# Mutating a nanobody against a Complex 1 LYR protein

The surface this nanobody covered combined helices, carrying both hydrophobic and charged side chains, with neighbouring loops. It belonged to a Complex 1 LYR protein domain-containing protein from Saprolegniaceae.

Target sequence: MAQQQKVLSLYRTMLRQAAQYENYTFRSYAQRRIKSDFHAKKSAAGAEAEAALAFGHDQLAILRRQVAISKLYPGEKSVMEGVRN

Starting nanobody: EVQLVESGGGLVQPGGSLTLSCAASGFISDDDMVAWYRQAPGKKRELVAGHIPEFLERYMDSVKGRFTISRDNAKNSVYLQMNSLRAEDTAVYYCATFSWNPDRLEEVWGQGTLVTVSS

Predicted complex (target, then binder):
Amino acid sequence: MAQQQKVLSLYRTMLRQAAQYENYTFRSYAQRRIKSDFHAKKSAAGAEAEAALAFGHDQLAILRRQVAISKLYPGEKSVMEGVRN
Amino acid sequence: EVQLVESGGGLVQPGGSLTLSCAASGFISDDDMVAWYRQAPGKKRELVAGHIPEFLERYMDSVKGRFTISRDNAKNSVYLQMNSLRAEDTAVYYCATFSWNPDRLEEVWGQGTLVTVSS
Repeated sequence: MAQQQKVLSLYRTMLRQAAQYENYTFRSYAQRRIKSDFHAKKSAAGAEAEAALAFGHDQLAILRRQVAISKLYPGEKSVMEGVRN
Repeated sequence: EVQLVESGGGLVQPGGSLTLSCAASGFISDDDMVAWYRQAPGKKRELVAGHIPEFLERYMDSVKGRFTISRDNAKNSVYLQMNSLRAEDTAVYYCATFSWNPDRLEEVWGQGTLVTVSS
């Protein structure tokens, strides 16, 4: 019971973090992956749930670092003379 | 397993320049994020610069205009060009990569290279 609520809360936190990622393709992939991982583990109990929580906390820390990188300031416009090709 | 090795650190005078290199033992994908962090004695590690997908460069405010991140995927290498160095830039600099593997987010860190800016 308490483990299930912790797992749910963790995945909701991960989705909220992923939504802040500034690159659309990466944001979309991250969100789909987190939802898929949650669905695979939402019924976990006992040792399986503890493993899912430990893994998820580690993944959240990495995700937060990626999001932080994407939110730094842009450099001086290196010329990609136009936005994209 | 990918390993990262930084090099190019050293002693430099204020106003000087250094180029840091980060060599990966394995493949770095265009979709991977790469970043430089630094940690001065007694301080928390801080994010300095990053290169995110679609050729976007990102910098902390205090280094913008002075530092340039780049990558050469053919050499599996990441670089940090540091110009107009100041005493406050003294730190151990760390390279990191971040990737999405089929079963996990993965991050890899190097061991660091020391940059000392001093007279």

All structures and outcomes here were computed, so statements about binding describe the predicted quality of the interface and rest on no experiment. Residues are numbered sequentially along each chain, without an antibody numbering scheme. Each trial was built on the running best, initially the starting nanobody, and compared with it.

## Trial 1: Gly50Ala

Binder Gly50, in CDR2, only grazed target Ile69 and Leu72. Changing it to alanine greatly reduced predicted binding. The variant could not be placed reliably on the target, which suggested that even a methyl group was hard to accommodate here.

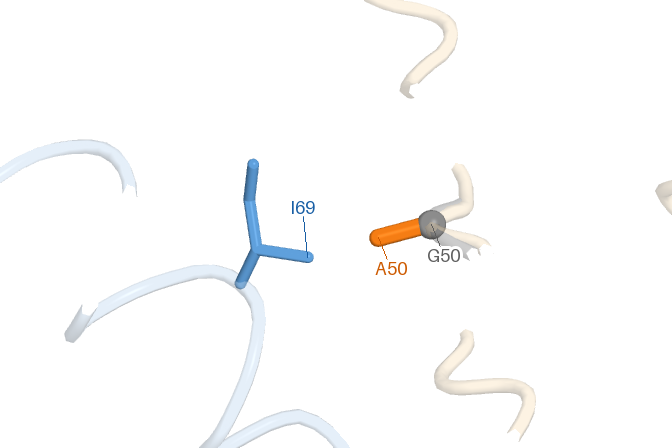
Gly50Ala laid onto the earlier pose near target Ile69, with the old residue in gray, the new one in orange and the target in blue. Here and below, any dashes link polar atoms that lie close in one sampled model; the text follows the consensus of the predictions, so the two can differ.

## Trial 2: Glu57Thr

Threonine replaced CDR2 Glu57, which lay loosely against target Tyr73, Pro74, Gly75 and Ser78. Predicted binding improved, and Glu57Thr was carried forward.

Thr57 formed a backbone-to-backbone hydrogen bond with target Gly75 and also bonded to the backbone of Glu76. Binder Lys64 gained a hydrogen bond to the backbone of target Pro74. A shorter, uncharged side chain suited to extended strands probably helped CDR2 lie along this loop.

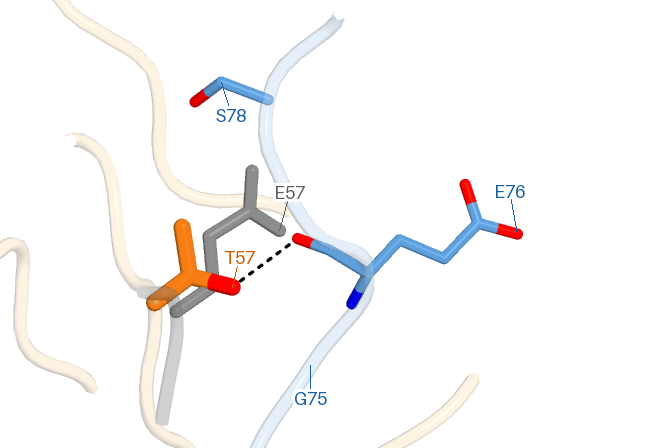
Glu57Thr with target Gly75, Glu76 and Ser78.

## Trial 3: Pro53Ala/Phe55Leu

Both mutations lay in CDR2, where binder Pro53 rested against target Phe26 and binder Phe55 brushed target Ser78. Together they sharply reduced predicted binding.

Ala53 still met target Phe26, but Leu55 had no stable contact, and binder Thr57 lost its bond to target Glu76. Removing the rigid proline may have loosened the loop, although neither mutation was tried alone.

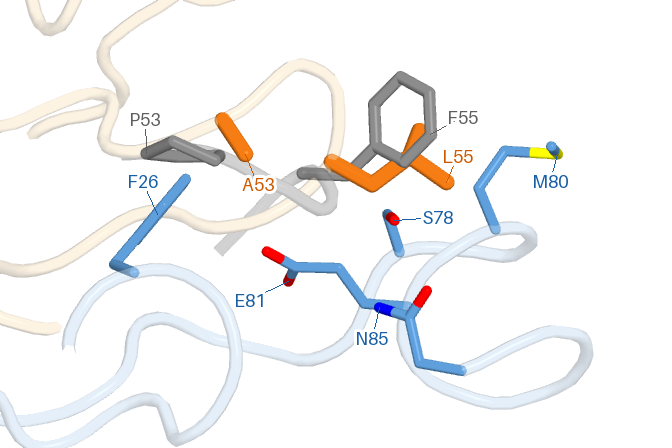
Pro53Ala/Phe55Leu with target Phe26, Ser78, Met80, Glu81 and Asn85.

## Trial 4: Phe98Trp/Asn101Val

In CDR3, Phe98 sat against target Arg65, Gln66 and Ile69, while the backbone of binder Asn101 hydrogen-bonded to target Arg33. With tryptophan and valine in their places, predicted binding improved, making this the running best.

Trp98 covered target Gln66 and Ile69, Val101 kept the backbone bond, and binder Glu107 gained packing against target Arg65. The larger ring may have fitted the helix better, but its effect could not be separated from the valine's.

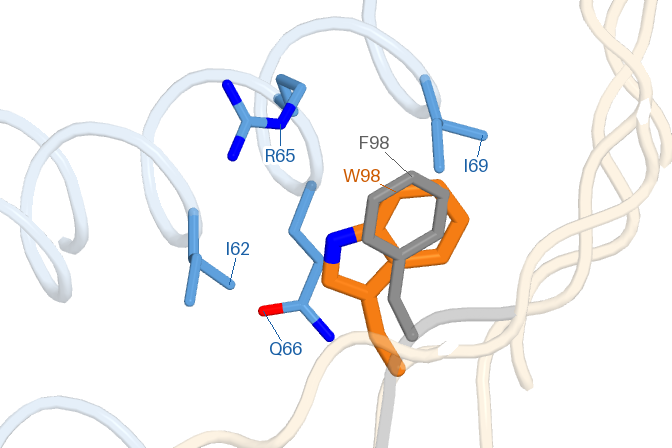
Phe98Trp with target Ile62, Arg65, Gln66 and Ile69.

## Trial 5: Met33His/Phe55Asn/Leu56Tyr

CDR1 Met33 was nestled among target Tyr21, Phe26, Gln66 and Ile69. In CDR2, binder Phe55 skimmed target Ser78, Arg84 and Asn85, and binder Leu56 leaned on target Lys77. The triple mutation improved predicted binding and was kept.

His33 gave up target Tyr21 but retained the other contacts and added a hydrogen bond to Gln66. Asn55 paired its backbone with that of target Ser78, while Tyr56 stayed against Lys77. The new hydrogen bonds were a plausible source of the gain, though no single mutation could be credited.

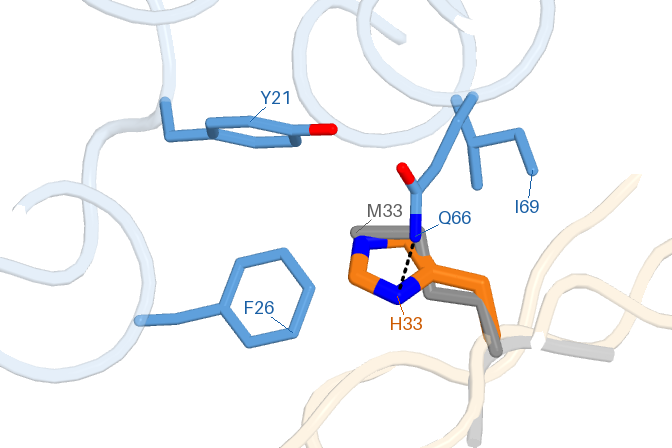
Met33His with target Tyr21, Phe26, Gln66 and Ile69.

## Trial 6: Asp31Ile

CDR1 Asp31, in only glancing contact with target Phe26, became isoleucine. Predicted binding was greatly reduced. Ile31 found no lasting partner, and the nanobody shifted on the target. The aspartate's contacts did not explain so large an effect; it may have supported the shape of CDR1.

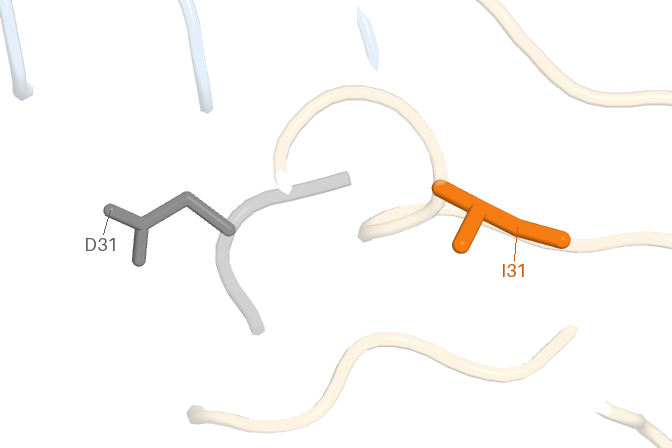
Asp31Ile, with the earlier binder laid onto the new pose and no target residue near enough to draw.

## Trial 7: Tyr56Asn

The ring of CDR2 Tyr56 lay against target Lys77. Exchanging it for asparagine left predicted binding essentially unchanged, and the running best kept tyrosine. Asn56 hardly reached the lysine, so this packing apparently contributed little.

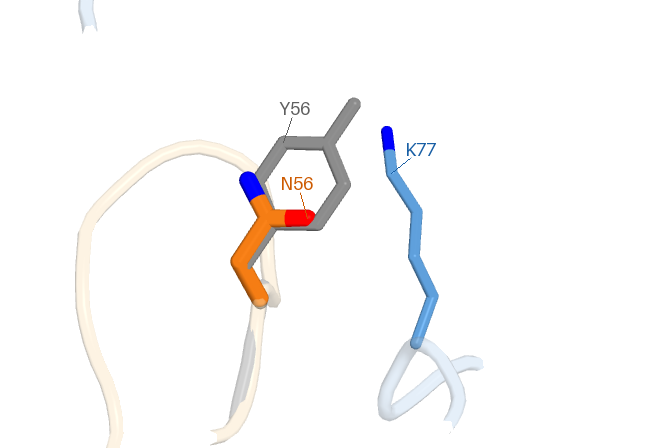
Tyr56Asn with target Lys77.

## Trial 8: His51Ile/Asn55Gly/Arg104Tyr

CDR2 His51 and Asn55 both hydrogen-bonded to target Ser78, and CDR3 Arg104 lay against target Phe55. Mutating all three reduced predicted binding.

Tyr104 preserved the contact with target Phe55, but Ile51 and Gly55 no longer engaged the target consistently, and binder Ile52 came away from target Ser70. Releasing Ser78 was a possible cause, though this trial could not distinguish it from an effect of Arg104Tyr.

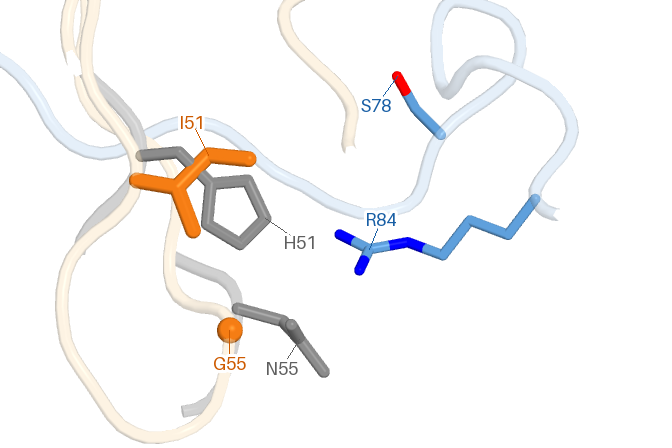
His51Ile/Asn55Gly with target Ser78 and Arg84.

## Trial 9: Gly50Asp

Aspartate replaced CDR2 Gly50, which lay just within reach of target Ile69. A large reduction in predicted binding followed.

Asp50 also made little contact, yet the pose moved. Binder His33, Ala35 and Leu47 lost their packing with target Gln66, Ile69 and Ala68, respectively. New contacts, including binder Tyr37 with target Ile69, did not compensate. As with alanine, the likely problem was a lack of room for a side chain.

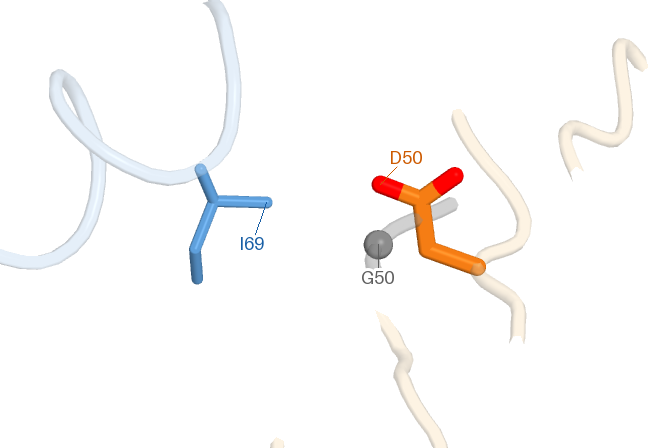
Gly50Asp with target Ile69.

## Trial 10: Trp98Tyr

In the running best, CDR3 Trp98 covered target Arg65, Gln66 and Ile69 and hydrogen-bonded to the backbone of Ile62. With tyrosine there, predicted binding was about the same, so tryptophan stayed.

Tyr98 packed against that same stretch of helix without the hydrogen bond. Binder Trp100 gained a backbone bond to target Arg33, while binder Glu107 lost its packing against target Arg65. These changes may have balanced out, with either ring suiting the site.

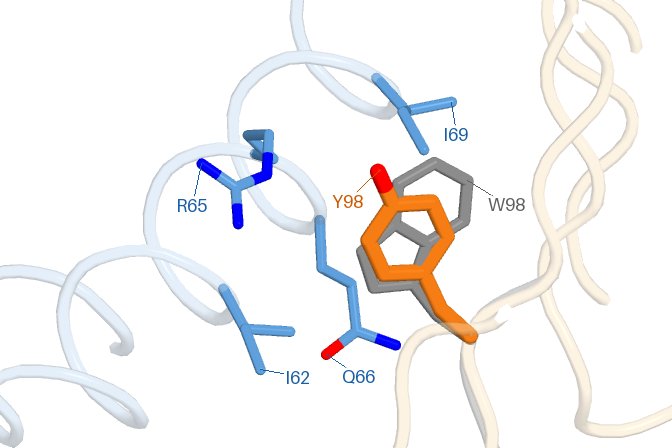
Trp98Tyr with target Ile62, Arg65, Gln66 and Ile69.

## Trial 11: Arg104Tyr

CDR3 Arg104, the neighbour of target Phe55, was now mutated alone. Tyrosine reduced predicted binding. It still packed against the phenylalanine, so the contacts offered no explanation, although arginine's charge or flexibility may have mattered. The loss in trial 8 therefore could not simply be assigned to CDR2.

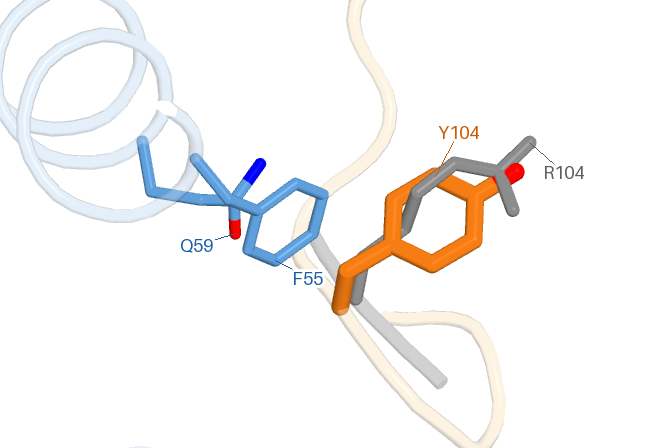
Arg104Tyr with target Phe55 and Gln59.

## Trial 12: His33Asn/Tyr56Asp/Pro102Ala

This trial altered every CDR. Binder His33 touched target Phe26 and Ile69 and hydrogen-bonded to Gln66, binder Tyr56 met target Lys77, and the backbone of binder Pro102 bonded to target Arg33. Predicted binding was sharply reduced.

Asn33 bonded to target Tyr21 and kept only its packing with Gln66. Asp56 scarcely met Lys77 despite their opposite charges, while Ala102 retained the backbone bond. Binder Arg58 gained a bond to the backbone of target Leu72 but lost packing with Ser70, and binder Asn55 and Thr57 lost their bonds to target Ser78 and Glu76. The damage seemed spread over helix and loop, with no one mutation identifiable as its cause.

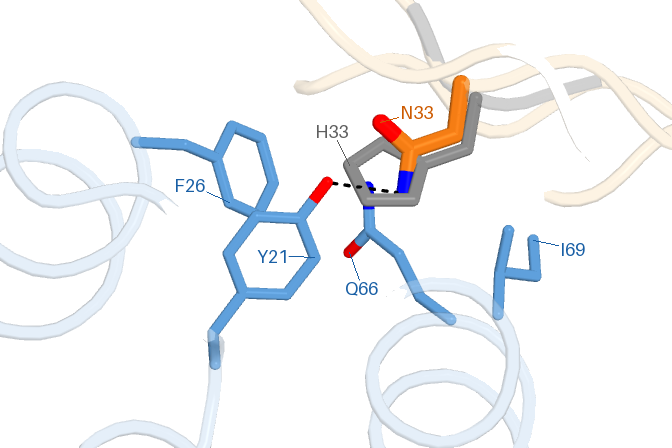
His33Asn with target Tyr21, Phe26, Gln66 and Ile69.

## Trial 13: Thr57Val/Arg58Gln/Leu105Trp

CDR2 Thr57 bonded to the target backbone at Gly75 and Glu76. Its neighbour Arg58 formed a salt bridge with target Glu22, bonded to the backbone of Ser70 and lay against Leu72 and Pro74. CDR3 Leu105 fitted against target Ile62, Leu63 and Gln66, with a backbone bond to Gln59.

The three mutations greatly reduced predicted binding, leaving no trustworthy model of the complex. Losing the threonine hydroxyl, losing the arginine charge or crowding the leucine's site could each have contributed.

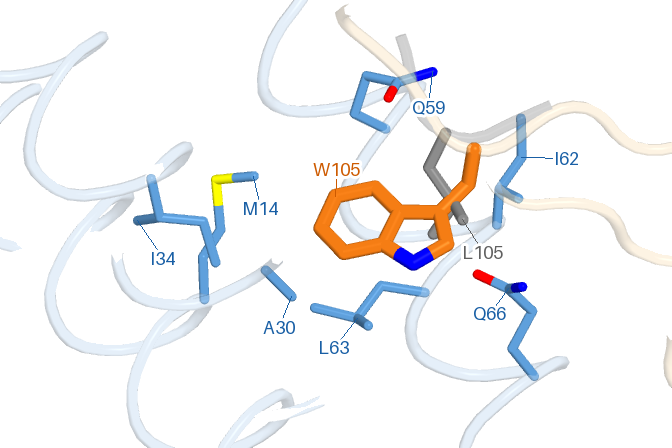
Leu105Trp with nearby target residues, including Gln59, Ile62, Leu63 and Gln66.

## Trial 14: His51Asn/Arg58Trp/Glu107Gly

CDR2 His51 hydrogen-bonded to target Ser78, while CDR2 Arg58 and CDR3 Glu107 made salt bridges to target Glu22 and Arg65, respectively. When all three were replaced, predicted binding was strongly reduced. No dependable pose emerged. Removing both charged partners was a plausible reason, though the individual costs remained unknown.

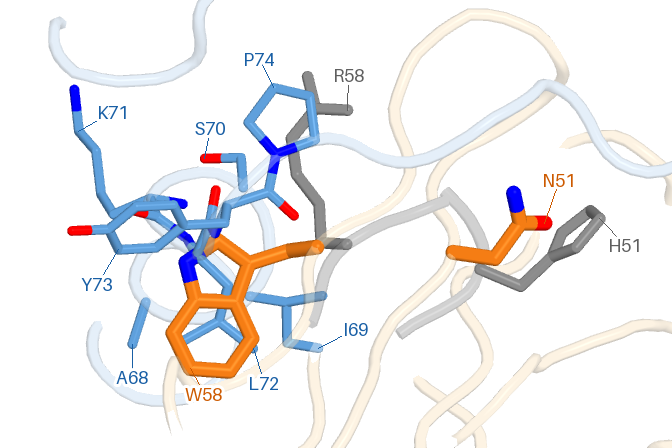
His51Asn/Arg58Trp laid onto the earlier pose beside target residues Ala68 through Pro74.

## Trial 15: Glu107Gln

CDR3 Glu107 lay against target Ile62 and Arg65 and formed a salt bridge with the latter. Substituting glutamine, similar in size but neutral, greatly reduced predicted binding. The nanobody's placement became uncertain. Because the side chain's shape had hardly changed, this single mutation pointed to the negative charge as the important feature.

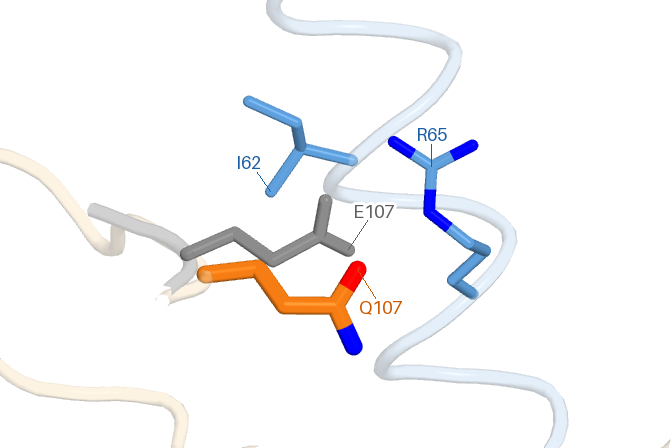
Glu107Gln laid onto the earlier pose with target Ile62 and Arg65.

## Trial 16: His33Asp/Gly50Phe

CDR1 His33 sat among target Phe26, Gln66 and Ile69, and CDR2 Gly50 lightly touched the same isoleucine. Predicted binding was much reduced in the double mutant, which had no well-defined pose. A bulky ring at position 50 probably clashed, consistent with the other substitutions there, though an acid beside hydrophobic target residues may also have been costly.

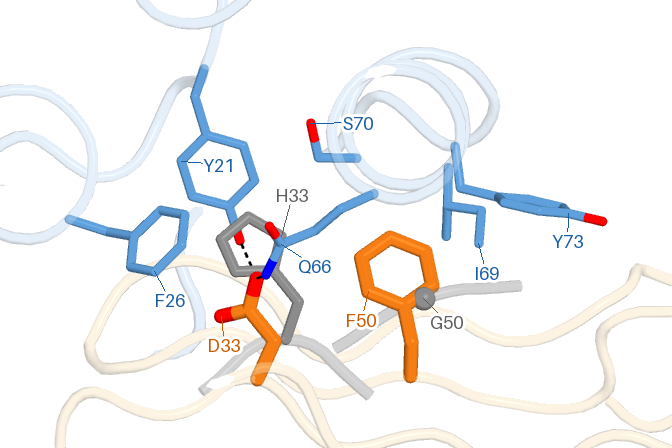
His33Asp/Gly50Phe with target Tyr21, Phe26, Gln66, Ile69, Ser70 and Tyr73.

## The final design and what the target favors

The best design overall came from trial 5 and carried Met33His/Phe55Asn/Leu56Tyr/Glu57Thr/Phe98Trp/Asn101Val. Its predicted binding was greatly improved over the start, and its interface was modelled with confidence.

Final sequence: EVQLVESGGGLVQPGGSLTLSCAASGFISDDDHVAWYRQAPGKKRELVAGHIPENYTRYMDSVKGRFTISRDNAKNSVYLQMNSLRAEDTAVYYCATWSWVPDRLEEVWGQGTLVTVSS

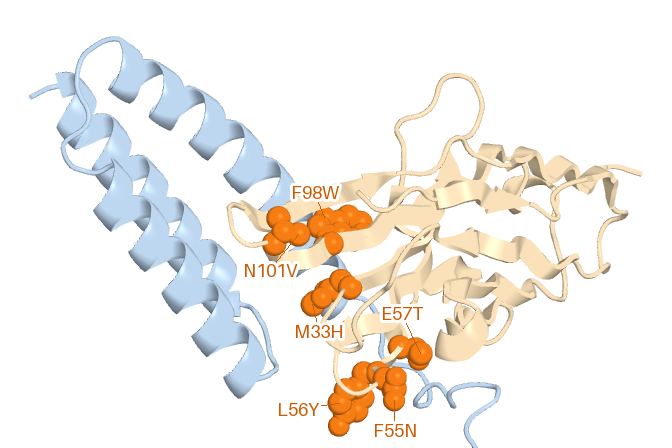
The final complex, with the target in pale blue, the binder in pale orange and side chains that differ from the start as orange spheres.

Against the target's helices, the predictions favored rings that could both pack and offer a polar group: histidine at binder position 33, and tryptophan or tyrosine at 98, around target Gln66 and Ile69. Binder Trp100 and Leu105 supplied further hydrophobic packing, though neither was mutated alone. The clearest charge preference was for glutamate at binder position 107, opposite target Arg65.

Along the target loop from Tyr73 to Ser78, the predictions favored a CDR2 that paired backbone with backbone through Asn55, Thr57 and Tyr59, with threonine preferred to glutamate at 57. Binder His51 and Arg58 added polar contacts, although the evidence for keeping them came only from combined mutations. Binder position 56 accepted either tyrosine or asparagine.

The binder changes to avoid, according to these predictions, were adding a side chain at Gly50, neutralizing Glu107, and making the Asp31Ile or Arg104Tyr mutation. Gly50 and Asp31 hardly touched the target, so sparse contact alone did not make a position safe to change.